# A minibinder for a DUF4832 protein from Elioraea

Our target is a DUF4832 domain-containing protein from Elioraea sp. Yellowstone, possibly just one domain of it. The site spans several strands and their neighbouring loops, and our 70-residue minibinder meets it with its first and third helices.

Here is the target: MPPPASRDDETERRLAREGARRGAVQVTLRWESTADLDLYVACPSGAMISYANPRACGGELDVDMNVGLRRVRDPIENVTWPEAAAPSGTYRVLVSNLGEADGRTAAVPFLVRIKLGERIEEVRGTARSAEPRQVASFTVP

And here is the starting binder: QNIFKLQVTKLIYTLQFLLKMVGATKSEIKKYKKYIKRFEKIGNDEKEHKKLFIEMSEFYHEVYDIHLNQ

The two are predicted to dock like this:
């Protein structure tokens, strides 16, 4: 059982809160509002992981928040691959913003964390579009 | 508070992205556009939103399987 996230690692805190899996390759999306942001990961093969198809290319989206009516202000979404499961090649990370339950849409700052073994990269951006937009890429050797 | 309307709205954009990514056929695009027109006509009928969500979800997976899963 993983330890609780420290007070200084908000991503780990939210992952622990949701009982999220960890993996050798891991992509998380977090933001600070009740907006319905969604995380997409396109695999090297062209297969895509998303809420609509949560398992592809050995990976799985196991946490998908702010869907529908249940919304929180500290959401997280999580995609993981077990050890040795992620195919080699270049992955694309995309984010969409479906806005608030009442139909309002505002630009929403987000943080994407990409874990490749022990290496961690963080990408900040702003989600404006309901259409998924690429915000990062990464390569699994 | 109609969860199926929200789910259809979300699926509209996810399906649009899938269709673009896979280079969807004219027939697939035509079927997508029929779903959009139907959504525009439903108003606030939750039962009709649920039916549409189910059909669009089936369409999503059909497109996905044809182009990506083989």
């Amino acid at each position: 059982m993983p330890p609780p996230a420290s007070r200084d690692d908000e991503t780990e805190r939210r992952l622990a809160r949701e009982g999220a899996r960890r993996g050798a390759v891991q992509v998380t999306l977090r933001w600070e509002s009740t907006a319905d942001l969604d995380l997409y990961v396109a695999c090297p093969s062209g297969a895509m992981i998303s809420y609509a198809n949560p398992r592809a290319c050995g990976g799985e989206l196991d946490v998908d928040m702010n869907v529908g009516l249940r919304r929180v202000r500290d959401p997280i979404e999580n995609v993981t691959w077990p050890e040795a499961a992620a195919p080699s090649g270049t992955y694309r990370v995309l984010v969409s913003n479906l806005g608030e339950a009442d139909g309002r849409t505002a630009a929403v700052p987000f943080l994407v964390r990409i874990k490749l073994g022990e290496r961690i990269e963080e990408v900040r951006g702003t989600a404006r579009s309901a259409e998924p937009r690429q915000v990062a890429s990464f390569t699994v050797p | 508070q109609n969860i199926f309307k929200l789910q259809v709205t979300k699926l509209i954009y996810t399906l649009q992205f899938l269709l673009k990514m896979v280079g969807a056929t004219k027939s697939e695009i035509k079927k997508y556009k029929k779903y959009i027109k139907r959504f525009e006509k439903i108003g606030n009928d939750e039962k009709e939103h649920k039916k549409l969500f189910i059909e669009m979800s089936e369409f999503y997976h059909e497109v996905y399987d044809i182009h990506l899963n083989q």

Every structure and outcome you'll see is computed, with no binding measurement behind it. Each round makes one or more swaps in the current lead, the best binder so far, and compares the result with that lead.

## Helix 1 and the target's Tyr51

Round 1 is Thr14→Val. This threonine, on helix 1, hydrogen-bonds to the target's Tyr40 and Tyr51 and rests against both. The swap is expected to weaken the complex, and the variant has no reliable placement on the target. Valine keeps the branched shape but lacks the hydroxyl, so those hydrogen bonds probably matter.

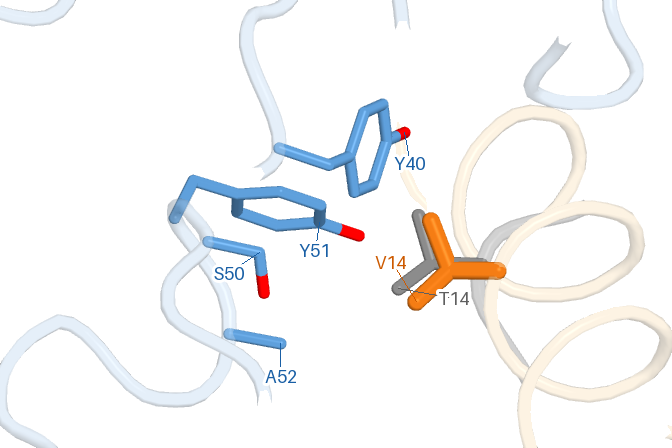
Thr14→Val near the target's Tyr40 and Tyr51, with the old side chain gray, the new one orange and target residues blue. These views use one predicted model apiece and draw its polar contacts as dashes; the text follows the consensus of the predictions, so the two can differ.

Round 2 tries Lys10→Leu, a turn earlier. The lysine forms salt bridges with the target's Asp36 and Asp38, lies against its Tyr51 and Leu98, and makes a backbone hydrogen bond with Tyr51. The variant's affinity is estimated to be far below the lead's, and its position is uncertain. Leucine presumably leaves the aspartates without a positive partner.

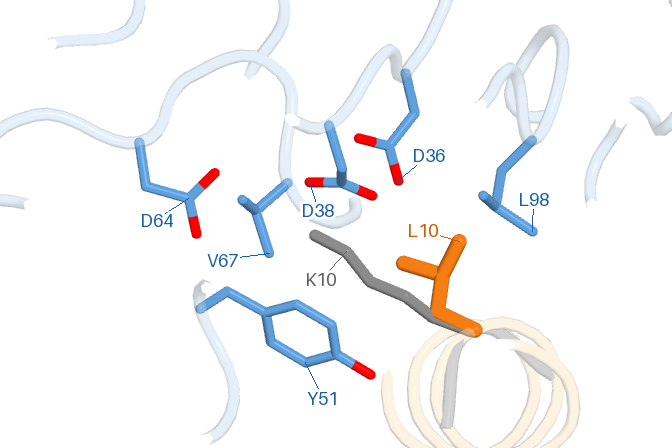
Lys10→Leu, overlaid on the lead's pose, with the target's Asp36, Asp38, Tyr51 and Leu98.

Round 3 combines Leu6→Phe/Lys10→Glu/Tyr60→Phe. Besides that lysine, we replace Leu6, which leans on the target's Gly68 and Leu69, and Tyr60 on helix 3, which covers its Ala52. I'd call this a heavy loser for predicted binding. No dependable pose emerges. An acid facing aspartates is the obvious suspect, though we can't separate the three swaps.

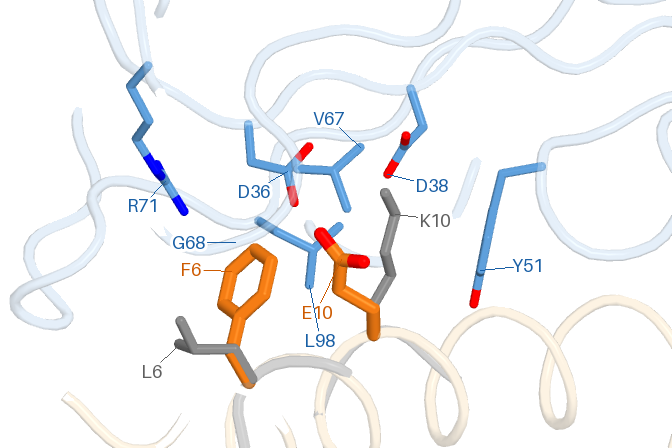
Leu6→Phe/Lys10→Glu, overlaid on the lead's pose, near the target's Asp36, Asp38 and Gly68.

Round 4 is Leu6→Val/His61→Arg/Tyr64→Asn. Leu6 we've met. On helix 3, His61 only grazes the target's Ala52 and Asn53, while Tyr64 sits against Asn53 and hydrogen-bonds to it and to the target's Met48 backbone. The computed outcome is negative for binding, and the interface is left unresolved. Asparagine may be too short to stand in for tyrosine, but any of the swaps could contribute.

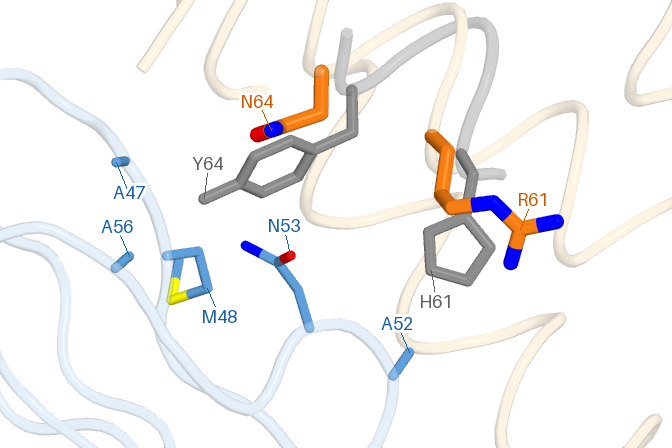
His61→Arg/Tyr64→Asn beside the target's Met48, Ala52 and Asn53.

Round 5, Thr14→Met, returns to the hydrogen-bonding partner of the target's Tyr40 and Tyr51. This is expected to weaken the complex greatly, and again there is no pose to trust. Methionine lacks the hydroxyl, as valine does, and its extra length may also crowd the tyrosines.

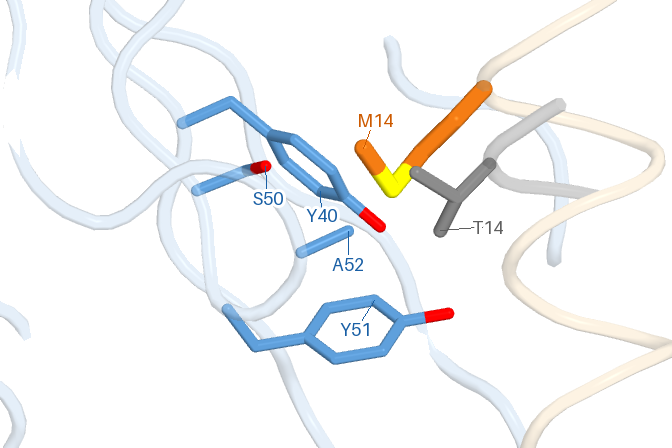
Thr14→Met with the target's Tyr40, Ser50, Tyr51 and Ala52.

## The target's Met48 and its surroundings

Round 6 makes the single swap Tyr60→Val, at the ring covering the target's Ala52. Estimated affinity falls far below the lead's, with no settled binding arrangement. Valine probably can't reach as far as the ring, and its branched side chain suits a helix less well. Even a modest-looking contact may carry real weight.

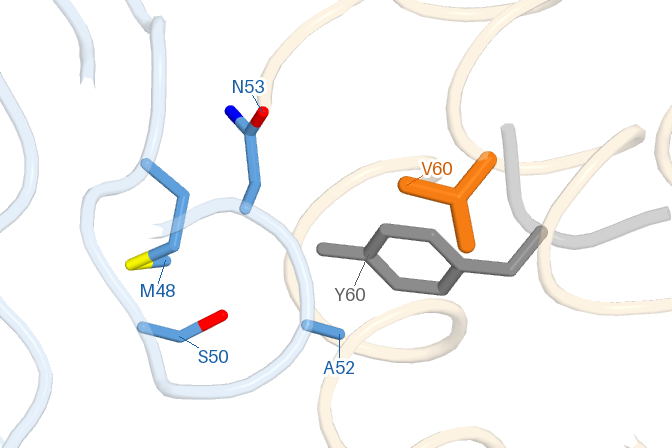
Tyr60→Val near the target's Ser50, Ala52 and Asn53.

Round 7 is Tyr64→Phe, removing only the hydroxyl from the residue that hydrogen-bonds to the target's Asn53 and Met48 backbone. On the prediction, I'd call it a big loser. The variant can't be placed with confidence. Since the ring remains, the hydroxyl's hydrogen bonding seems to be what is missed.

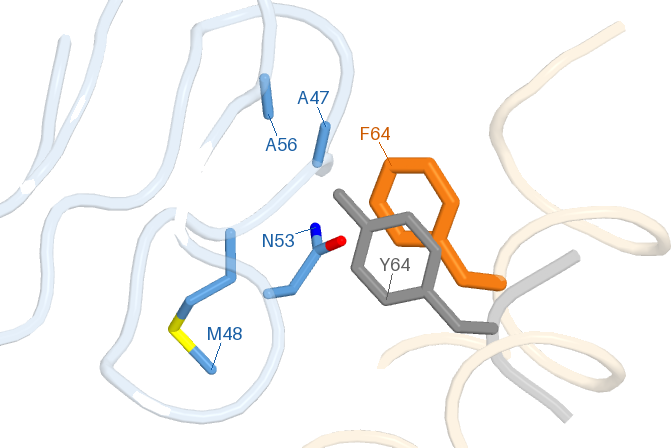
Tyr64→Phe beside the target's Met48, Asn53 and Ala56.

Round 8 takes us to helix 1 for Phe17→Ile. The phenylalanine lies across a nonpolar patch formed by the target's Met48, Leu94 and Pro132. Computed against the lead, the outcome is strongly negative for binding, and the docking is unclear. Isoleucine is nonpolar too, so I infer that the patch needs the ring's breadth and shape.

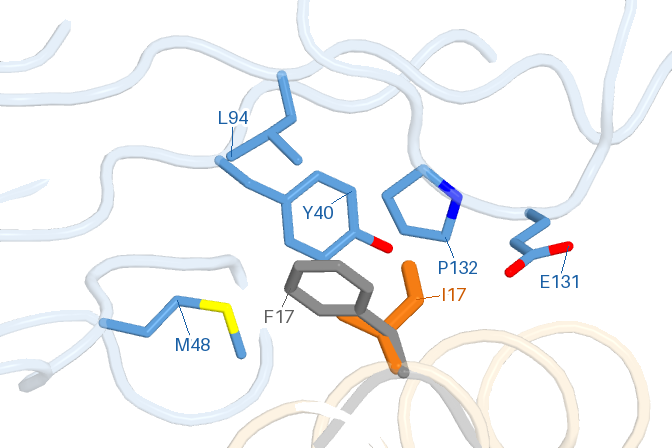
Phe17→Ile, overlaid on the lead's pose, with the target's Met48, Leu94 and Pro132.

Round 9 brings Lys20→Pro/Tyr60→Met/Leu68→Phe. Lys20, on helix 1, forms a salt bridge with the target's Glu131. On helix 3, Tyr60 covers the target's Ala52 and Leu68 touches its Gly46. The set is expected to weaken the complex severely, and it yields no credible pose. Proline removes a charge and tends to disrupt helices, but we also lose the ring at 60, so the blame stays unassigned.

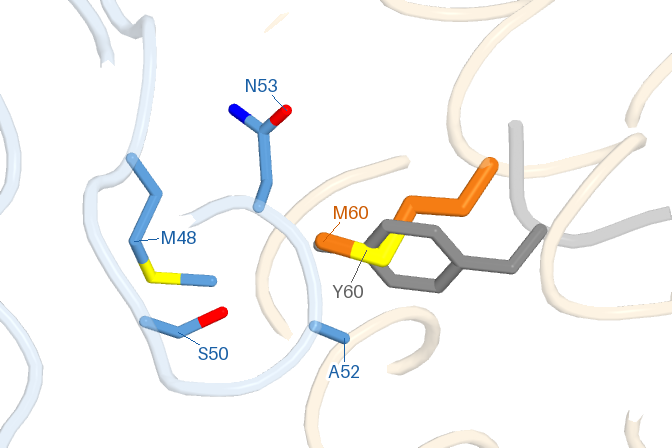
Tyr60→Met near the target's Met48, Ala52 and Asn53.

Round 10 is Leu68→His alone, at the contact with the target's Gly46. Affinity is estimated to be lower than the lead's, and the variant's placement is doubtful. Glycine offers a close approach to the backbone, which may suit a nonpolar cover better than histidine's polar ring.

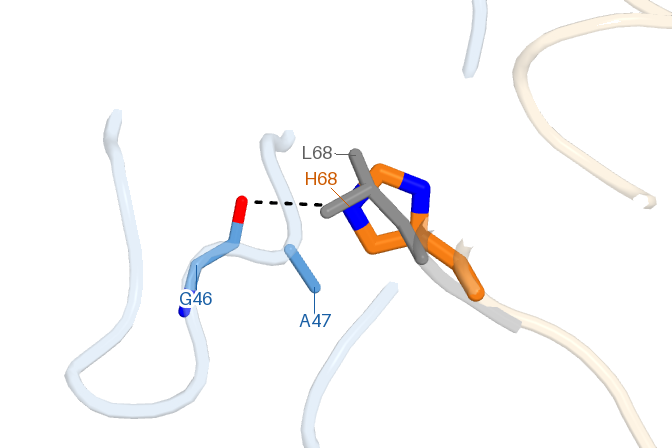
Leu68→His beside the target's Gly46 and Ala47.

Round 11, Phe17→Trp, enlarges the ring lying on the target's Met48, Leu94 and Pro132. I'd call this a predicted loser for binding, though a milder one than isoleucine. We get no firm contacts to read. An aromatic face may preserve some of the fit, with tryptophan perhaps too bulky for the space.

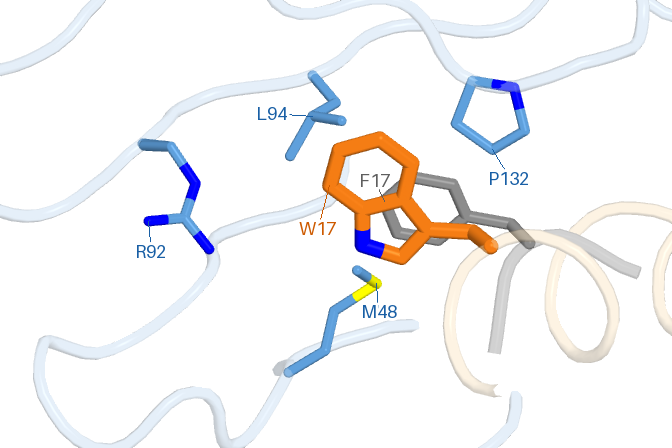
Phe17→Trp with the target's Met48, Arg92, Leu94 and Pro132.

## Helix 1 and the target's Asp36

Round 12 is Lys10→Phe, replacing the lysine that pairs with the target's Asp36 and Asp38 and lies along its Tyr51 and Leu98. The computed result is negative for binding, again without a secure pose. The penalty is smaller than leucine's, possibly because a ring recovers some packing, but neither supplies the charge.

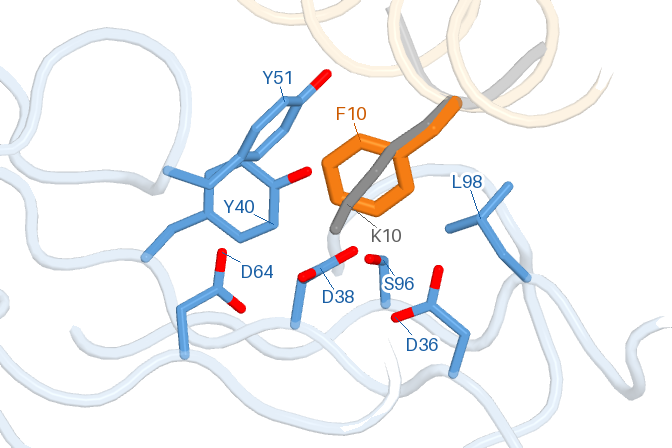
Lys10→Phe, overlaid on the lead's pose, with the target's Asp36, Asp38, Tyr51 and Leu98.

Round 13 tries Leu6→His, at the residue leaning on the target's Gly68 and Leu69. The swap is expected to strengthen the complex, and this variant becomes the current lead. His6 hydrogen-bonds to the target's Asp36 and nestles against both Asp36 and Leu98. Farther along, the binder's Tyr13 gains contact with the target's Glu131. The likely benefit is an additional polar partner for the aspartate, something leucine can't provide.

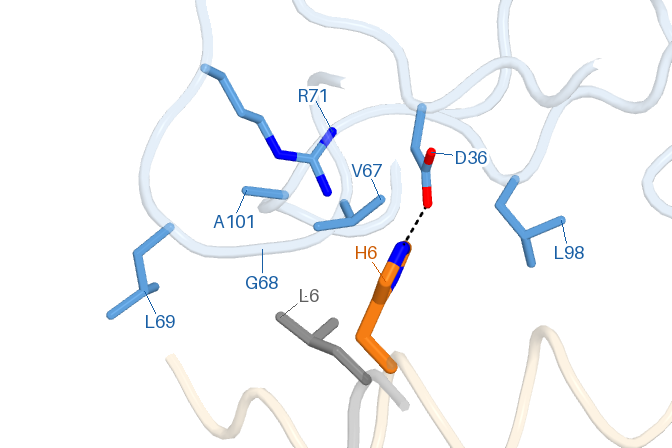
Leu6→His with the target's Asp36, Gly68, Leu69 and Leu98.

Round 14 applies His6→Leu/Lys10→Leu/Tyr60→Trp to that new lead. His6 and Lys10 both engage the target's Asp36, Lys10 also pairs with its Asp38, and Tyr60 covers its Ala52. Estimated affinity is far lower than the lead's, and no convincing arrangement appears. Leucine has already fared worse than the lead's residue at both 6 and 10, so we learn little about tryptophan at 60.

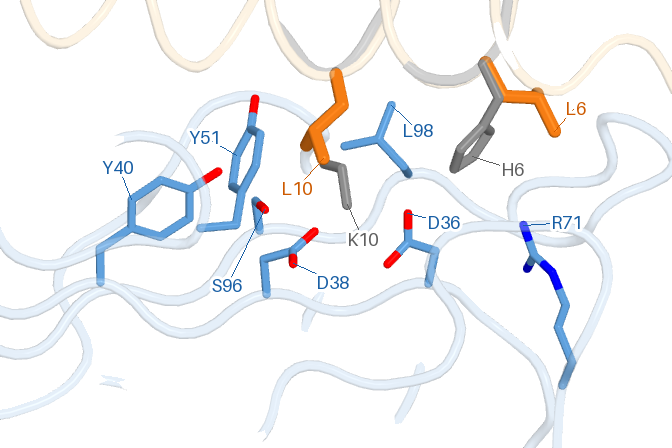
His6→Leu/Lys10→Leu, overlaid on the lead's pose, near the target's Asp36, Asp38 and Leu98.

## The edges of the interface

Round 15 is Met21→Glu, toward the far end of helix 1, where methionine rests on the target's Met48. I'd call this a winner for predicted binding, and we carry it forward. Glu21 forms a salt bridge with the target's Arg92, while the binder's Gln1 loses touch with the target's Leu69. Pairing with that arginine seems to be worth more than the nonpolar contact it replaces.

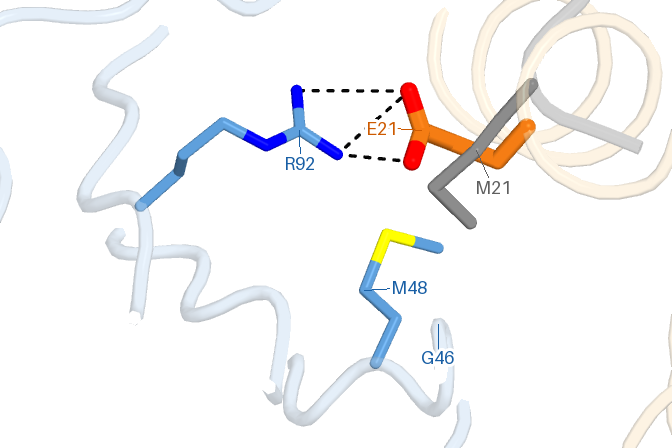
Met21→Glu with the target's Gly46, Met48 and Arg92.

Round 16 combines Lys20→Arg/Phe53→Leu/Glu55→Asp. Lys20 pairs with the target's Glu131, while the other two, on helix 3, have no consistent contact with the target. The computed outcome is positive for binding, so all three join the current lead. Arg20 keeps the salt bridge, and Leu53 and Asp55 also stay clear of the target. Arginine's broader charged group might pair better, but the contacts don't explain the gain, and no single swap can take the credit.

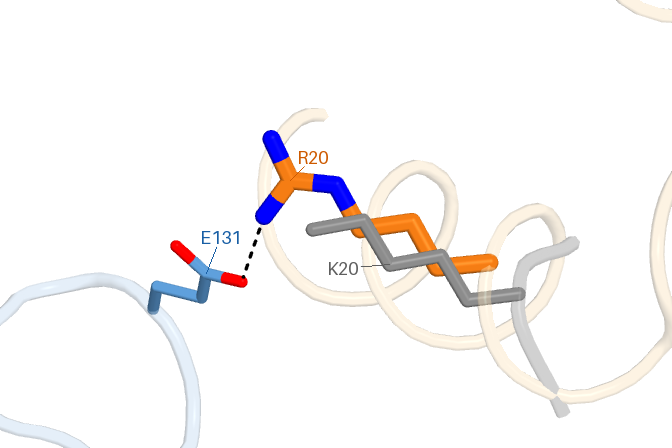
Lys20→Arg beside the target's Glu131.

Round 17 is Gln7→Met/Ile29→Leu/Leu68→Phe. Gln7, on helix 1, just brushes the target's Tyr51. Ile29, on helix 2, has no regular target contact, and Leu68 touches the target's Gly46. The set is expected to leave the complex about as strong as before, so the lead stays. Met7 now lies against the target's Tyr51 and Val67, and Phe68 reaches its Ala47 as well as Gly46. Added contact evidently need not improve the prediction.

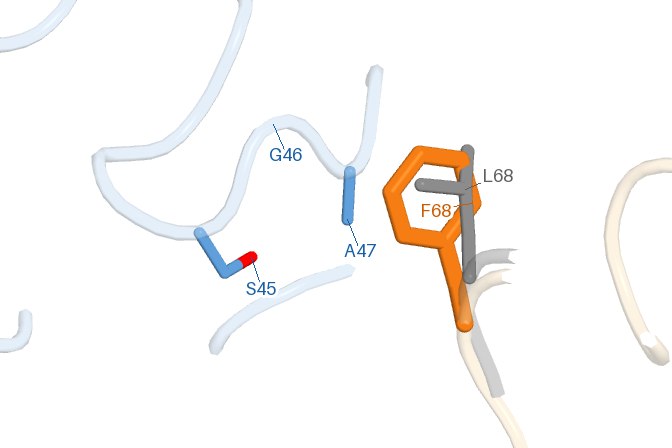
Leu68→Phe near the target's Ser45, Gly46 and Ala47.

Round 18 tries Gln7→Met/Ile12→Leu/Leu68→Phe. We revisit the light contacts with the target's Tyr51 and Gly46, this time also changing Ile12, a helix 1 residue that doesn't consistently meet the target. Affinity is estimated to be close to the lead's, and we keep the lead. Met7 and Phe68 make the same contacts as last round, and Leu12 adds none. Meanwhile the binder's Thr9 slips off the target's Leu98, and its Leu18 off the target's Met48. Gains and losses may cancel, or these contacts may simply count for little.

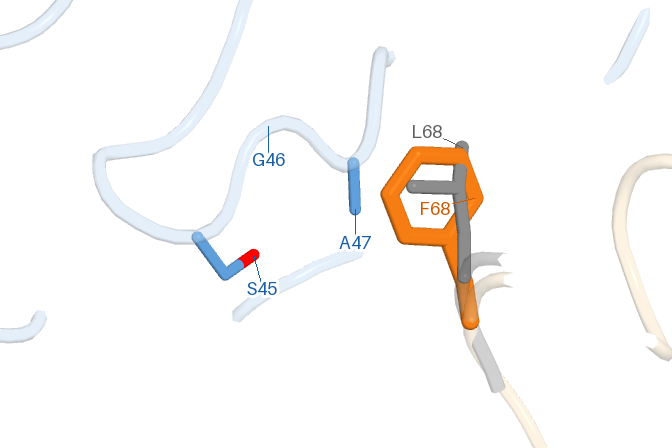
Leu68→Phe in this combination, with the target's Ser45, Gly46 and Ala47.

Round 19 is Tyr13→Ile, at the helix 1 ring resting on the target's Ala130 and Glu131. I'd call it a major loser for predicted binding. Ile13 still touches both residues, but the binder's Thr9 loses the target's Leu98, and Lys10 no longer lies snugly against the target's Asp38. The tyrosine may help seat this whole stretch of helix, although those small changes don't fully explain so large a drop.

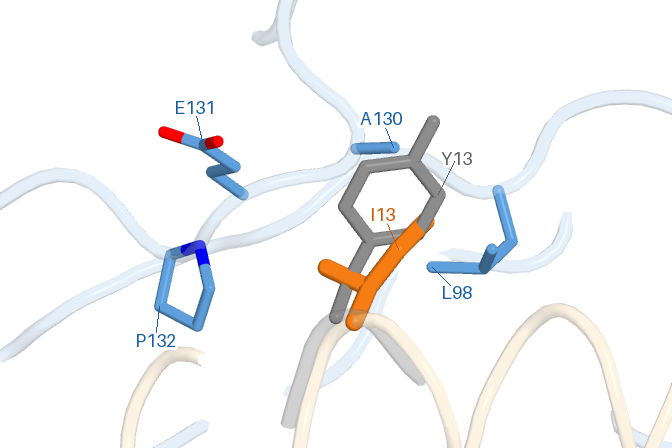
Tyr13→Ile with the target's Leu98, Ala130, Glu131 and Pro132.

## What this target wants

The best design overall comes from round 16 and carries Leu6→His/Lys20→Arg/Met21→Glu/Phe53→Leu/Glu55→Asp. It is predicted to bind far better than the starting binder, with a confidently modelled interface.

Here is its sequence: QNIFKHQVTKLIYTLQFLLREVGATKSEIKKYKKYIKRFEKIGNDEKEHKKLLIDMSEFYHEVYDIHLNQ

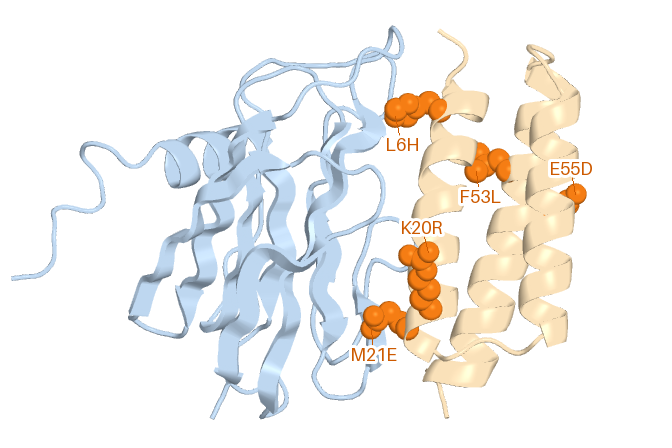
The whole final complex, with the target pale blue, the binder pale orange and side chains that differ from the start shown as orange spheres.

The predictions favor a first helix that matches the target's polar groups. That means histidine at 6 for the target's Asp36, lysine at 10 for its Asp36 and Asp38, and threonine's compact hydroxyl at 14 for its Tyr40 and Tyr51. Farther along, they favor glutamate at 21 facing the target's Arg92. The best design also keeps a positive charge at 20 facing the target's Glu131, though arginine's advantage over lysine is never isolated.

They also favor well-fitted rings: Tyr13 on the target's Ala130 and Glu131, and Phe17 across its Met48, Leu94 and Pro132. On helix 3, they favor Tyr60 over the target's Ala52, and Tyr64 with its hydroxyl available to the target's Asn53 and Met48 backbone. Position 68 seems to prefer a nonpolar side chain, with leucine sufficient and phenylalanine tolerated in two combinations.

What the predictions warn against is removing the charge at 10 or the hydroxyls at 14 and 64, trading the rings at 13, 17 or 60 for branched aliphatic side chains, enlarging 17 to tryptophan, or putting histidine at 68. The individual swaps that improve predicted binding each give a charged target residue a suitable partner, while extra nonpolar contact at the edges brings no clear gain.